The target is a RelE/ParE family toxin from Pseudonocardiaceae, the toxin half of a bacterial toxin-antitoxin pair. The binder is a nanobody. Residues in both chains are numbered sequentially along the sequences shown here.

Target sequence: MTYSVKVLRPARKVLEKLARAQPKHAEAIEDAIEDLAEEPRPRCGKPLTGVPGVWRIRVGGYRVCYTINDGELLVLVVTISTRDDVYQMLRRYLGQ

Starting nanobody: QVQLVESGGALVQPGGSLRLSCAASGFTLSEVNNRWYRQAPGKEREWVAGMSLHSPKPSYEDSVKGRFTISRDDARNTVYLQMNSLKPEDTAVYYCNVRRGVHYWGQGTQVTVSS

The site poses a mixed chemical problem. Much of it is helix, lined with acidic residues: E16, E27, E30, D31, E34 and D35. Close by are a greasy patch, made of V5 and V7 on strands with L15 and I33 on helices, and two basic residues, R12 and R20. A binder therefore has to answer dense negative charge, cover hydrophobic surface and cope with some positive charge, all within a small area.

The starting nanobody meets the acids with R35 in CDR1 and R99 in CDR3. Its CDR2 lies across the rest, with S52 near E30, H54 on V7, P56 on E16 and S59 on A19. Framework residue W47 packs on P23. Every effect on binding described below comes from a computed interface score, and the structures are models too; nothing here has been measured.

## Mutant 1: R99K

Set against the best design so far, here the starting nanobody, R99K is predicted to be equivalent, and it is not carried forward. The binder's R99 packs on D31 of the target, hydrogen-bonds to that residue's backbone and forms a salt bridge with D35. K99 keeps only the salt bridge. The retained positive charge is probably what matters most in this swap, since the other contacts disappear at little predicted cost.

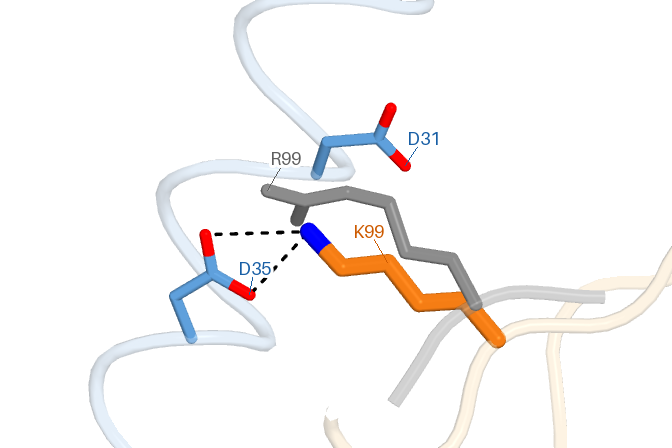
Close-up of R99K beside target residues D31 and D35, with the old side chain in gray, the new one in orange and the target's residues in blue. In every panel, a dashed line is a polar contact in that particular model; the discussion ignores those that don't recur across predictions.

## Mutant 2: N33R with S55R

The annotation for N33R plus S55R is affinity-enhancing, by a large predicted margin, and both swaps are carried forward. In CDR1, N33 makes only loose contact with E30, D31 and E34. R33 forms salt bridges with E27, D31 and E34, and its side chain hydrogen-bonds to the backbone of E27. In CDR2, S55 hardly meets E16, whereas R55 packs on L15, E16 and A19 and pairs with E30. Two positive charges facing a cluster of acids is a likely reason for the gain, though the pair was tried together and the share of each is unknown.

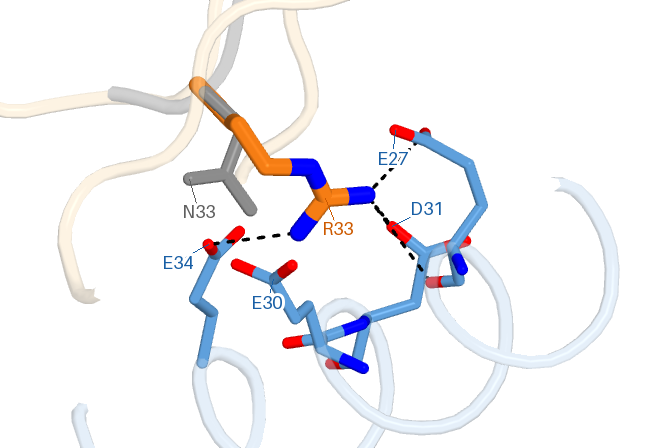
Close-up of N33R beside target residues E27, E30, D31 and E34.

## Mutant 3: R35K

Under R35K, predicted affinity for the target holds steady, and the best design so far stays as it is. R35 sits in CDR1 and bridges both E27 and D31; K35 keeps only the bridge to D31. Elsewhere, W47 gains a hydrogen bond to E27, while P56 loses its packing on E16. Lysine preserves the positive charge, which may be why the loss of one salt bridge costs so little.

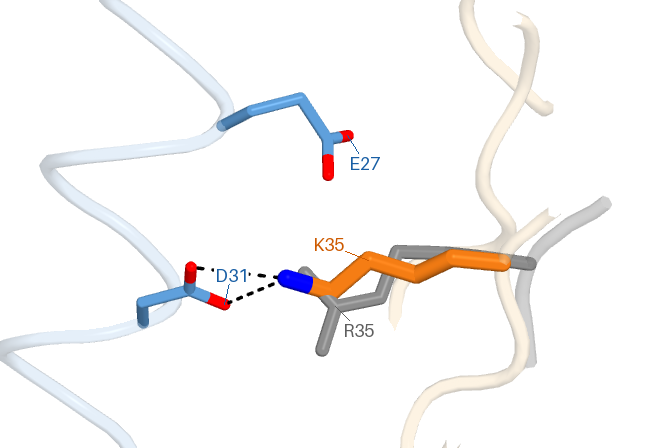
Close-up of R35K beside target residues E27 and D31.

## Mutant 4: R35H with G50A

The binding outlook for R35H plus G50A is negative: the model expects weaker binding, and neither swap is kept. H35 makes a hydrogen bond to E27 but forms neither of the salt bridges that R35 has with E27 and D31. The nearby R33 also loses its hydrogen bond to the backbone of E27. G50A, in CDR2, adds a methyl group that only grazes E27, as the glycine did. Histidine is mostly uncharged at neutral pH, so lost charge at position 35 is a reasonable suspect, but the pairing leaves this unproven.

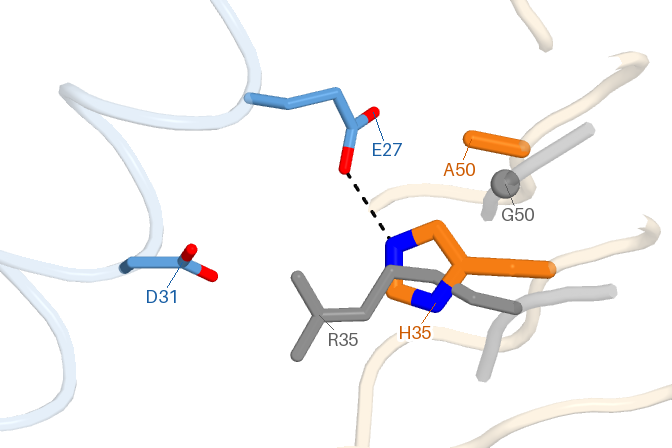
Close-up of R35H and G50A beside target residues E27 and D31.

## Mutant 5: R99A

After R99A, the binder is predicted to hold the target more loosely than the best design so far does, and the arginine stays. This swap removes everything R99 contributes: the packing on D31, the hydrogen bond to its backbone and the salt bridge with D35. A99 has no lasting contact with the target. Alanine is small and uncharged, so it probably leaves this acidic corner unanswered.

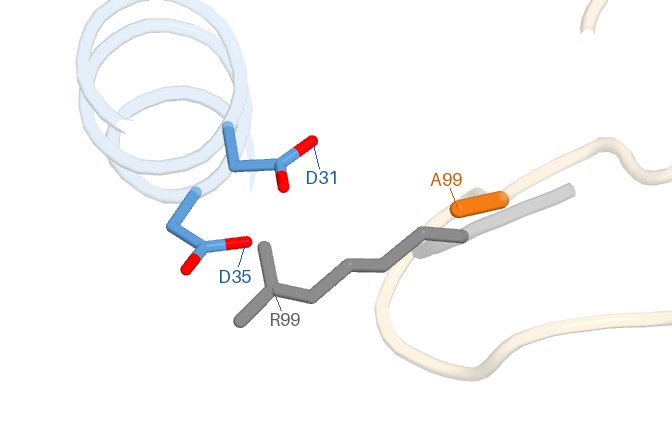
Close-up of R99A beside target residues D31 and D35.

## Mutant 6: H54Y with R99K

The variant H54Y plus R99K is annotated as affinity-preserving, again a prediction, and the best design so far does not change. In CDR2, H54 packs on V7 alone, while Y54 also reaches E30 and I33. K99 keeps the salt bridge with D35 but gives up both contacts with D31. Around them, W47 gains a hydrogen bond to E27, and R33 and L53 lose their packing on E34. The larger aromatic ring may offset these losses, but the combined result cannot show that.

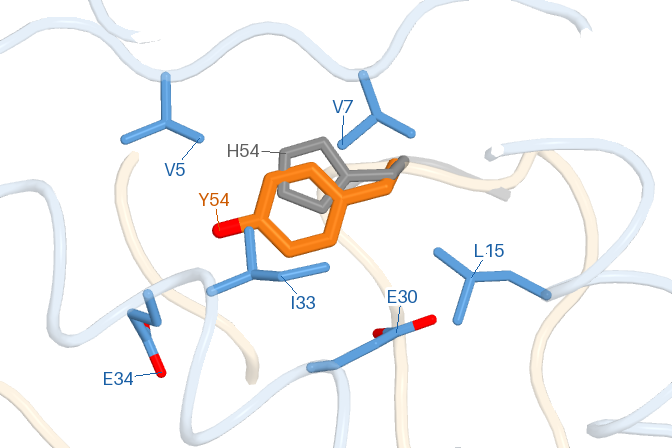
Close-up of H54Y beside target residues V5, V7, L15, E30, I33 and E34.

## Mutant 7: R33H

Compared with the best design so far, R33H is predicted to be worse, and R33 remains. The histidine still packs on E30 and E34. It loses the salt bridges with E27, D31 and E34 and the hydrogen bond to the backbone of E27. H54 gains a hydrogen bond to E34, while L53 stops packing there. Similar packing with less charge appears to be a poor exchange among so many acids.

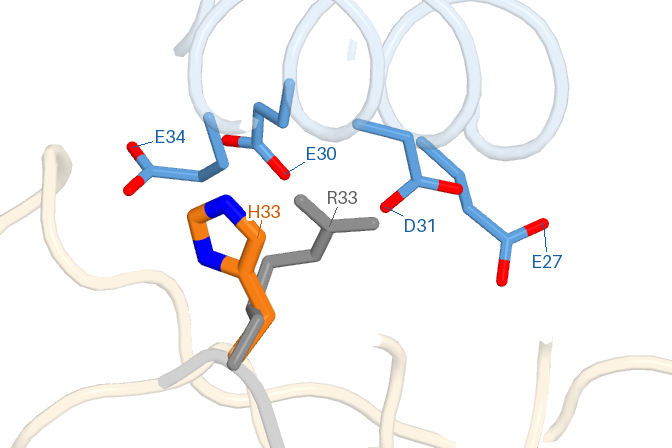
Close-up of R33H beside target residues E27, E30, D31 and E34.

## Mutant 8: S52N with G101A

The annotation for S52N plus G101A is affinity-reducing, with a large predicted drop, and neither swap is adopted. S52, in CDR2, hydrogen-bonds to E30; N52 sits near E27 and E30 without a firm contact to either. In CDR3, G101 and A101 both make only slight contact with D35. The lost hydrogen bond points in the right direction, but these contacts do not account for so large a fall.

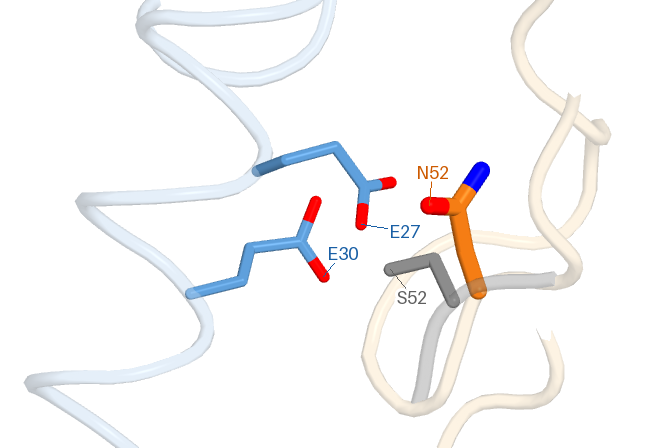
Close-up of S52N beside target residues E27 and E30.

## Mutant 9: H54T with R99H

Under H54T plus R99H, predicted affinity goes down sharply, and the best design so far stands. T54 still packs on V7 and gains a hydrogen bond to E30. H99 still packs on D31 and hydrogen-bonds to D35, but it has neither the salt bridge nor the hydrogen bond to the backbone of D31. Weaker charge at position 99 may contribute, although the two swaps cannot be separated and the size of the drop is not obvious from the contacts.

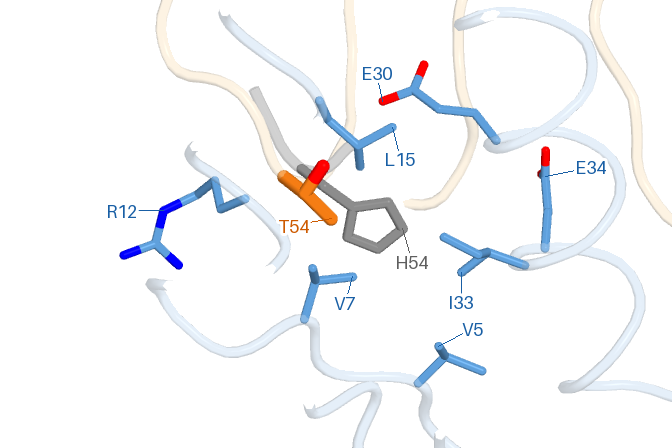
Close-up of H54T beside target residues V5, V7, R12, L15, E30, I33 and E34.

## Mutant 10: R33F with R55T

The binding outlook for R33F plus R55T is strongly negative in the model, so both arginines stay. R33 bridges E27, D31 and E34, and R55 bridges E30 while packing on L15, E16 and A19. With F33 and T55 in place, the model cannot settle on a reliable placement, so no replacement contacts can be read. Removing two positive charges that face acidic residues is a likely cause.

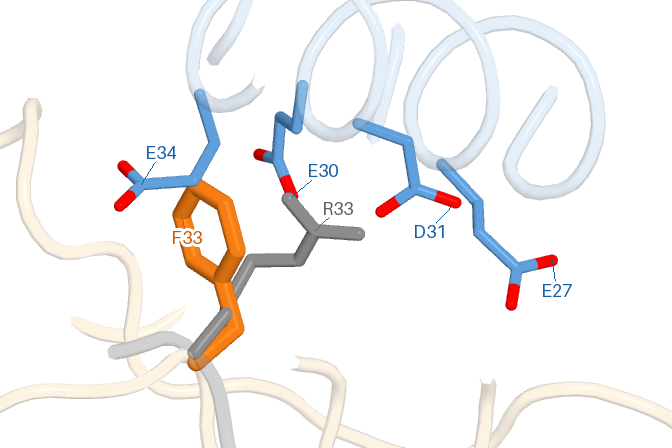
Close-up of R33F beside target residues E27, E30, D31 and E34.

## Mutant 11: S52W with L53I

With S52W plus L53I, the modelled binder grips the target more loosely than the best design so far does, and neither swap is taken up. W52 gives up the hydrogen bond to E30 but packs on L15, E30, I33 and E34. I53 loses the packing that L53 has on E34. Nearby, H54 now packs on K6 and hydrogen-bonds through its backbone to V5. R33 trades its side-chain hydrogen bond to the backbone of E27 for a backbone one to E34. The total contact looks richer, so the contacts leave the weaker result unexplained.

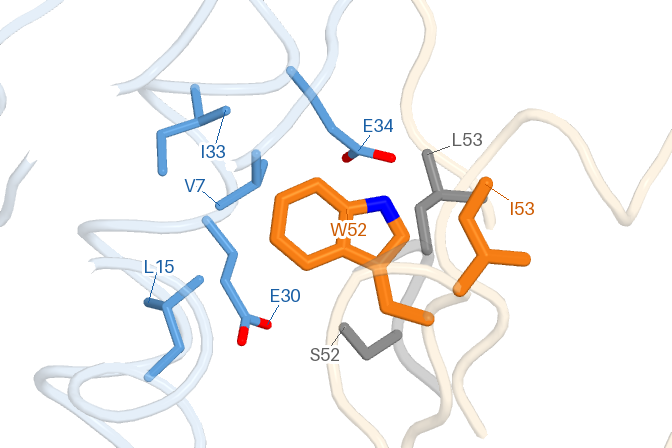
Close-up of S52W and L53I beside target residues V7, L15, E30, I33 and E34.

## Mutant 12: L53I with P56D

The variant L53I plus P56D is annotated as affinity-enhancing, a plain predicted gain, and both swaps are carried forward. I53 exchanges packing on E34 for a glancing contact with R12. P56 packs on E16; D56 forms a salt bridge with R12 and a backbone hydrogen bond to E16, although its negative charge also lies close to that glutamate. H54 now packs on E30 and E34 and hydrogen-bonds to E34, while R33 loses its hydrogen bond to the backbone of E27. Pairing an acid with R12 probably helps, but the two swaps share the credit.

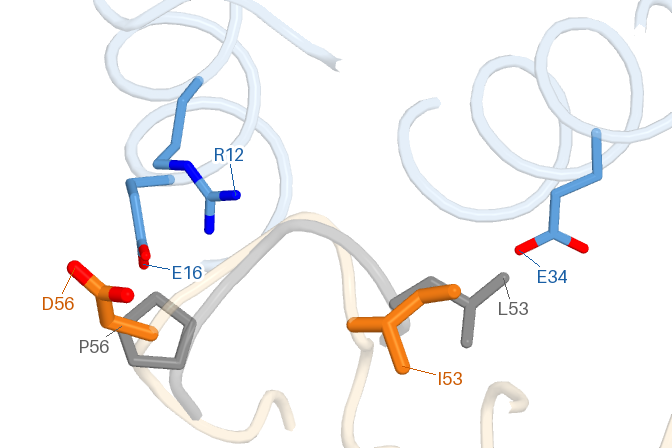
Close-up of P56D and L53I beside target residues R12, E16 and E34.

## Mutant 13: D56G with S59K

Next to the best design so far, D56G plus S59K is predicted to be much worse, and it is set aside. G56 loses the salt bridge with R12 and the backbone hydrogen bond to E16. K59 has only a faint contact with A19, on which S59 packs. The whole modelled pose shifts: R35 loses its salt bridges with E27 and D31, and W47 leaves P23. New contacts from V32, R33 and I53 do not make up for this. Losing the charge that answers R12 may play a part, but the shift prevents a clean assignment.

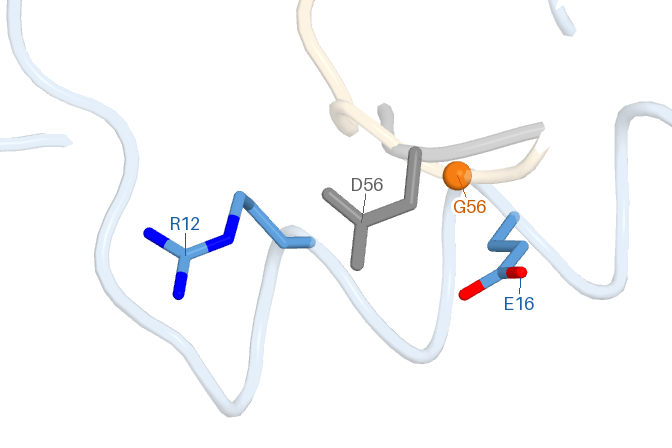
Close-up of D56G beside target residues R12 and E16.

## Mutant 14: H54F

The annotation for H54F is affinity-enhancing, a plain predicted improvement, and the swap is carried forward. H54 packs on V7, E30 and E34 and hydrogen-bonds to E34. F54 gives up that hydrogen bond but extends its packing to V5 and I33, and it keeps the backbone hydrogen bond to R12. R33 gains a salt bridge with E30 and regains its hydrogen bond to the backbone of E27, while R99 adds a bridge to E34. A greasy aromatic ring likely suits the valines and isoleucine better than histidine does.

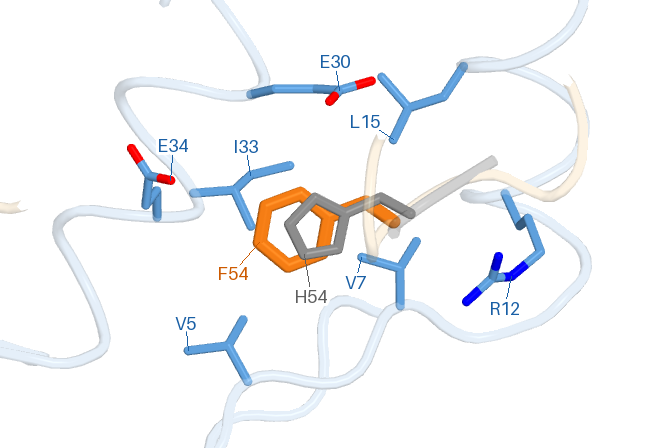
Close-up of H54F beside target residues V5, V7, R12, L15, E30, I33 and E34.

## Mutant 15: F54I with K57G

Under F54I plus K57G, predicted affinity goes down by a wide margin, and the best design so far is unchanged. I54 still packs on V7, E30 and I33 but loses V5, E34 and the backbone hydrogen bond to R12. G57 lacks the backbone hydrogen bond that K57 makes to E16. R99 also loses its bridge to E34, and S59 its packing on A19. Isoleucine is greasy but smaller than phenylalanine and not aromatic, which may explain part of the fall.

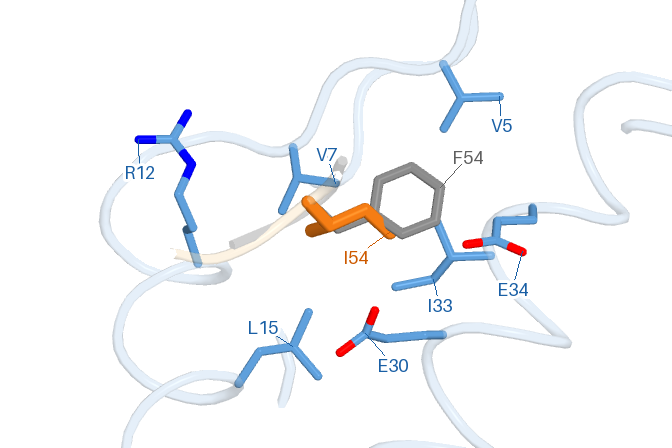
Close-up of F54I beside target residues V5, V7, R12, L15, E30, I33 and E34.

## Mutant 16: F54R with K57R

The binding outlook for F54R plus K57R is strongly negative by prediction, and neither swap is retained. F54 covers V5, V7 and I33, and K57 contributes a backbone hydrogen bond to E16. The model finds no dependable position for either new arginine, so their contacts cannot be compared. A charged side chain is probably a poor replacement for an aromatic ring on a greasy patch; what K57R adds is unclear.

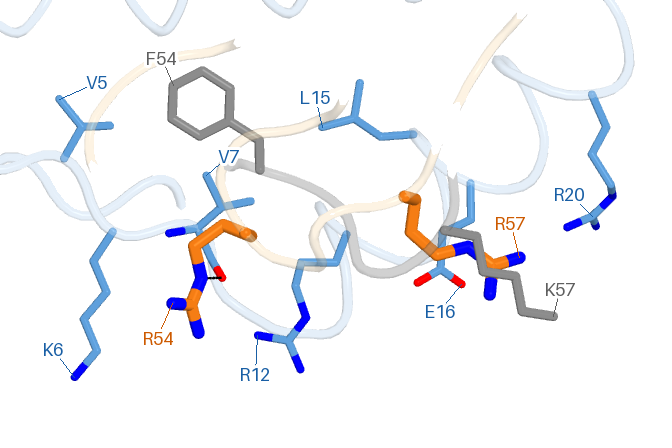
Close-up of F54R and K57R beside target residues V5, K6, V7, R12, L15, E16 and R20.

## Mutant 17: R99L

After R99L, the binder is expected to hold the target less tightly than the best design so far does, and R99 is kept. The arginine now bridges D31, E34 and D35, packs on D31 and hydrogen-bonds to its backbone. L99 only packs on E34. Leucine has bulk but no charge, and bulk alone seems insufficient beside three acids.

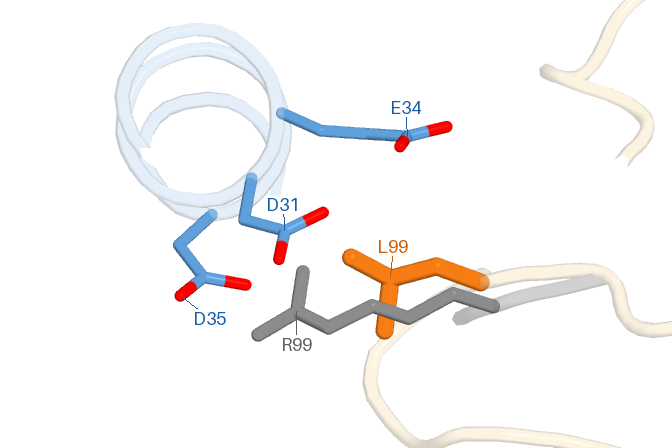
Close-up of R99L beside target residues D31, E34 and D35.

## Mutant 18: S52P with F54W

The variant S52P plus F54W is annotated as affinity-lowering, with a large predicted loss, and the best design so far stays in place. W54 packs on the same residues as F54: V5, V7, E30, I33 and E34. It exchanges the backbone hydrogen bond to R12 for a side-chain one to the backbone of V5. P52 loses the hydrogen bond to E30, as proline has no hydroxyl to offer. R33 and S59 also lose packing, on D31 and A19. The lost polar contact may matter, but the tryptophan's own effect stays hidden.

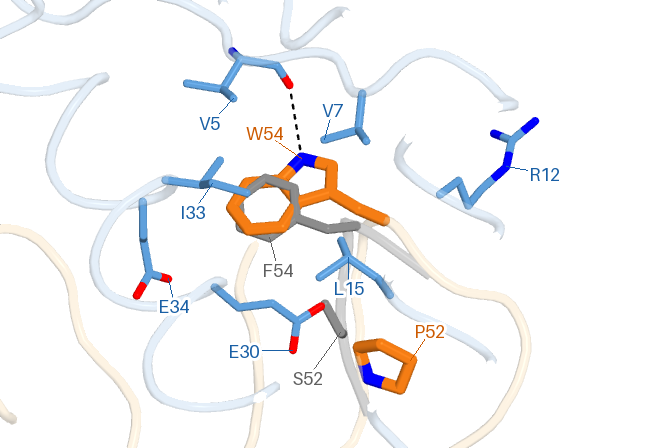
Close-up of F54W and S52P beside target residues V5, V7, R12, L15, E30, I33 and E34.

## Mutant 19: R33L with R99Y

Relative to the best design so far, R33L plus R99Y is predicted to be far worse, and both arginines remain. L33 keeps packing on E30 but loses the salt bridges with E27, E30, D31 and E34. Y99 packs on D31, E34 and D35 and hydrogen-bonds to D35, yet it cannot form the arginine's salt bridges. R35 and Y37 gain contacts with E27, while K65 loses its hydrogen bond to the backbone of R20. Two lost positive charges are the likeliest common cause.

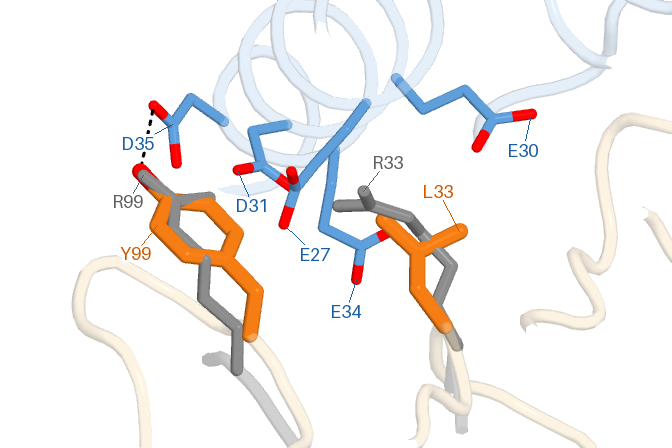
Close-up of R99Y and R33L beside target residues E27, E30, D31, E34 and D35.

## The final design

The overall best is the starting nanobody with N33R, L53I, H54F, S55R and P56D, and it is predicted to bind far better than the start.

Final nanobody: QVQLVESGGALVQPGGSLRLSCAASGFTLSEVRNRWYRQAPGKEREWVAGMSIFRDKPSYEDSVKGRFTISRDDARNTVYLQMNSLKPEDTAVYYCNVRRGVHYWGQGTQVTVSS

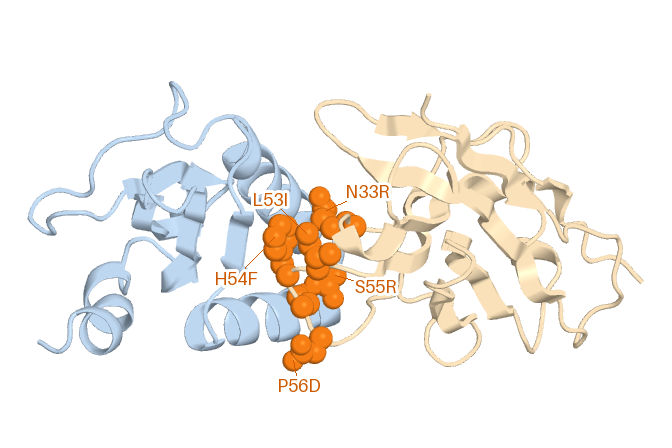
The whole final complex, with the target in pale blue, the binder in pale orange and the side chains that differ from the start as orange spheres.

## What this target wants from a binder

The predictions favor positive charge against the acidic helices. At position 99, lysine matches arginine, while alanine and leucine each weaken the predicted binding alone; histidine and tyrosine also accompany losses, but alongside other swaps. Position 33 favors arginine: histidine alone is worse, and phenylalanine and leucine appear only in failing pairs. Position 35 tolerates lysine, and histidine there is doubtful. R55 arrives with R33 in a strong gain, so its own share remains open.

Position 54 favors a large, greasy aromatic over V5, V7 and I33. Phenylalanine improves on histidine by itself. Threonine, isoleucine, arginine and tryptophan all appear in much weaker mutants, but always with a partner swap, so none is ruled out alone.

Around R12, an acid at position 56 looks useful, with the caveat that D56 arrives with L53I and leaves with S59K. Serine at position 52 is worth keeping for its hydrogen bond to E30, since asparagine, tryptophan and proline all feature in weaker pairs. K57 and S59 are best left alone until they are tested singly.

The main things to avoid are uncharged side chains at positions 33 and 99, even when they pack well, and judging a swap by the amount of contact alone. The tryptophan at position 52 shows how a modelled interface can gain packing and still be predicted to bind less well.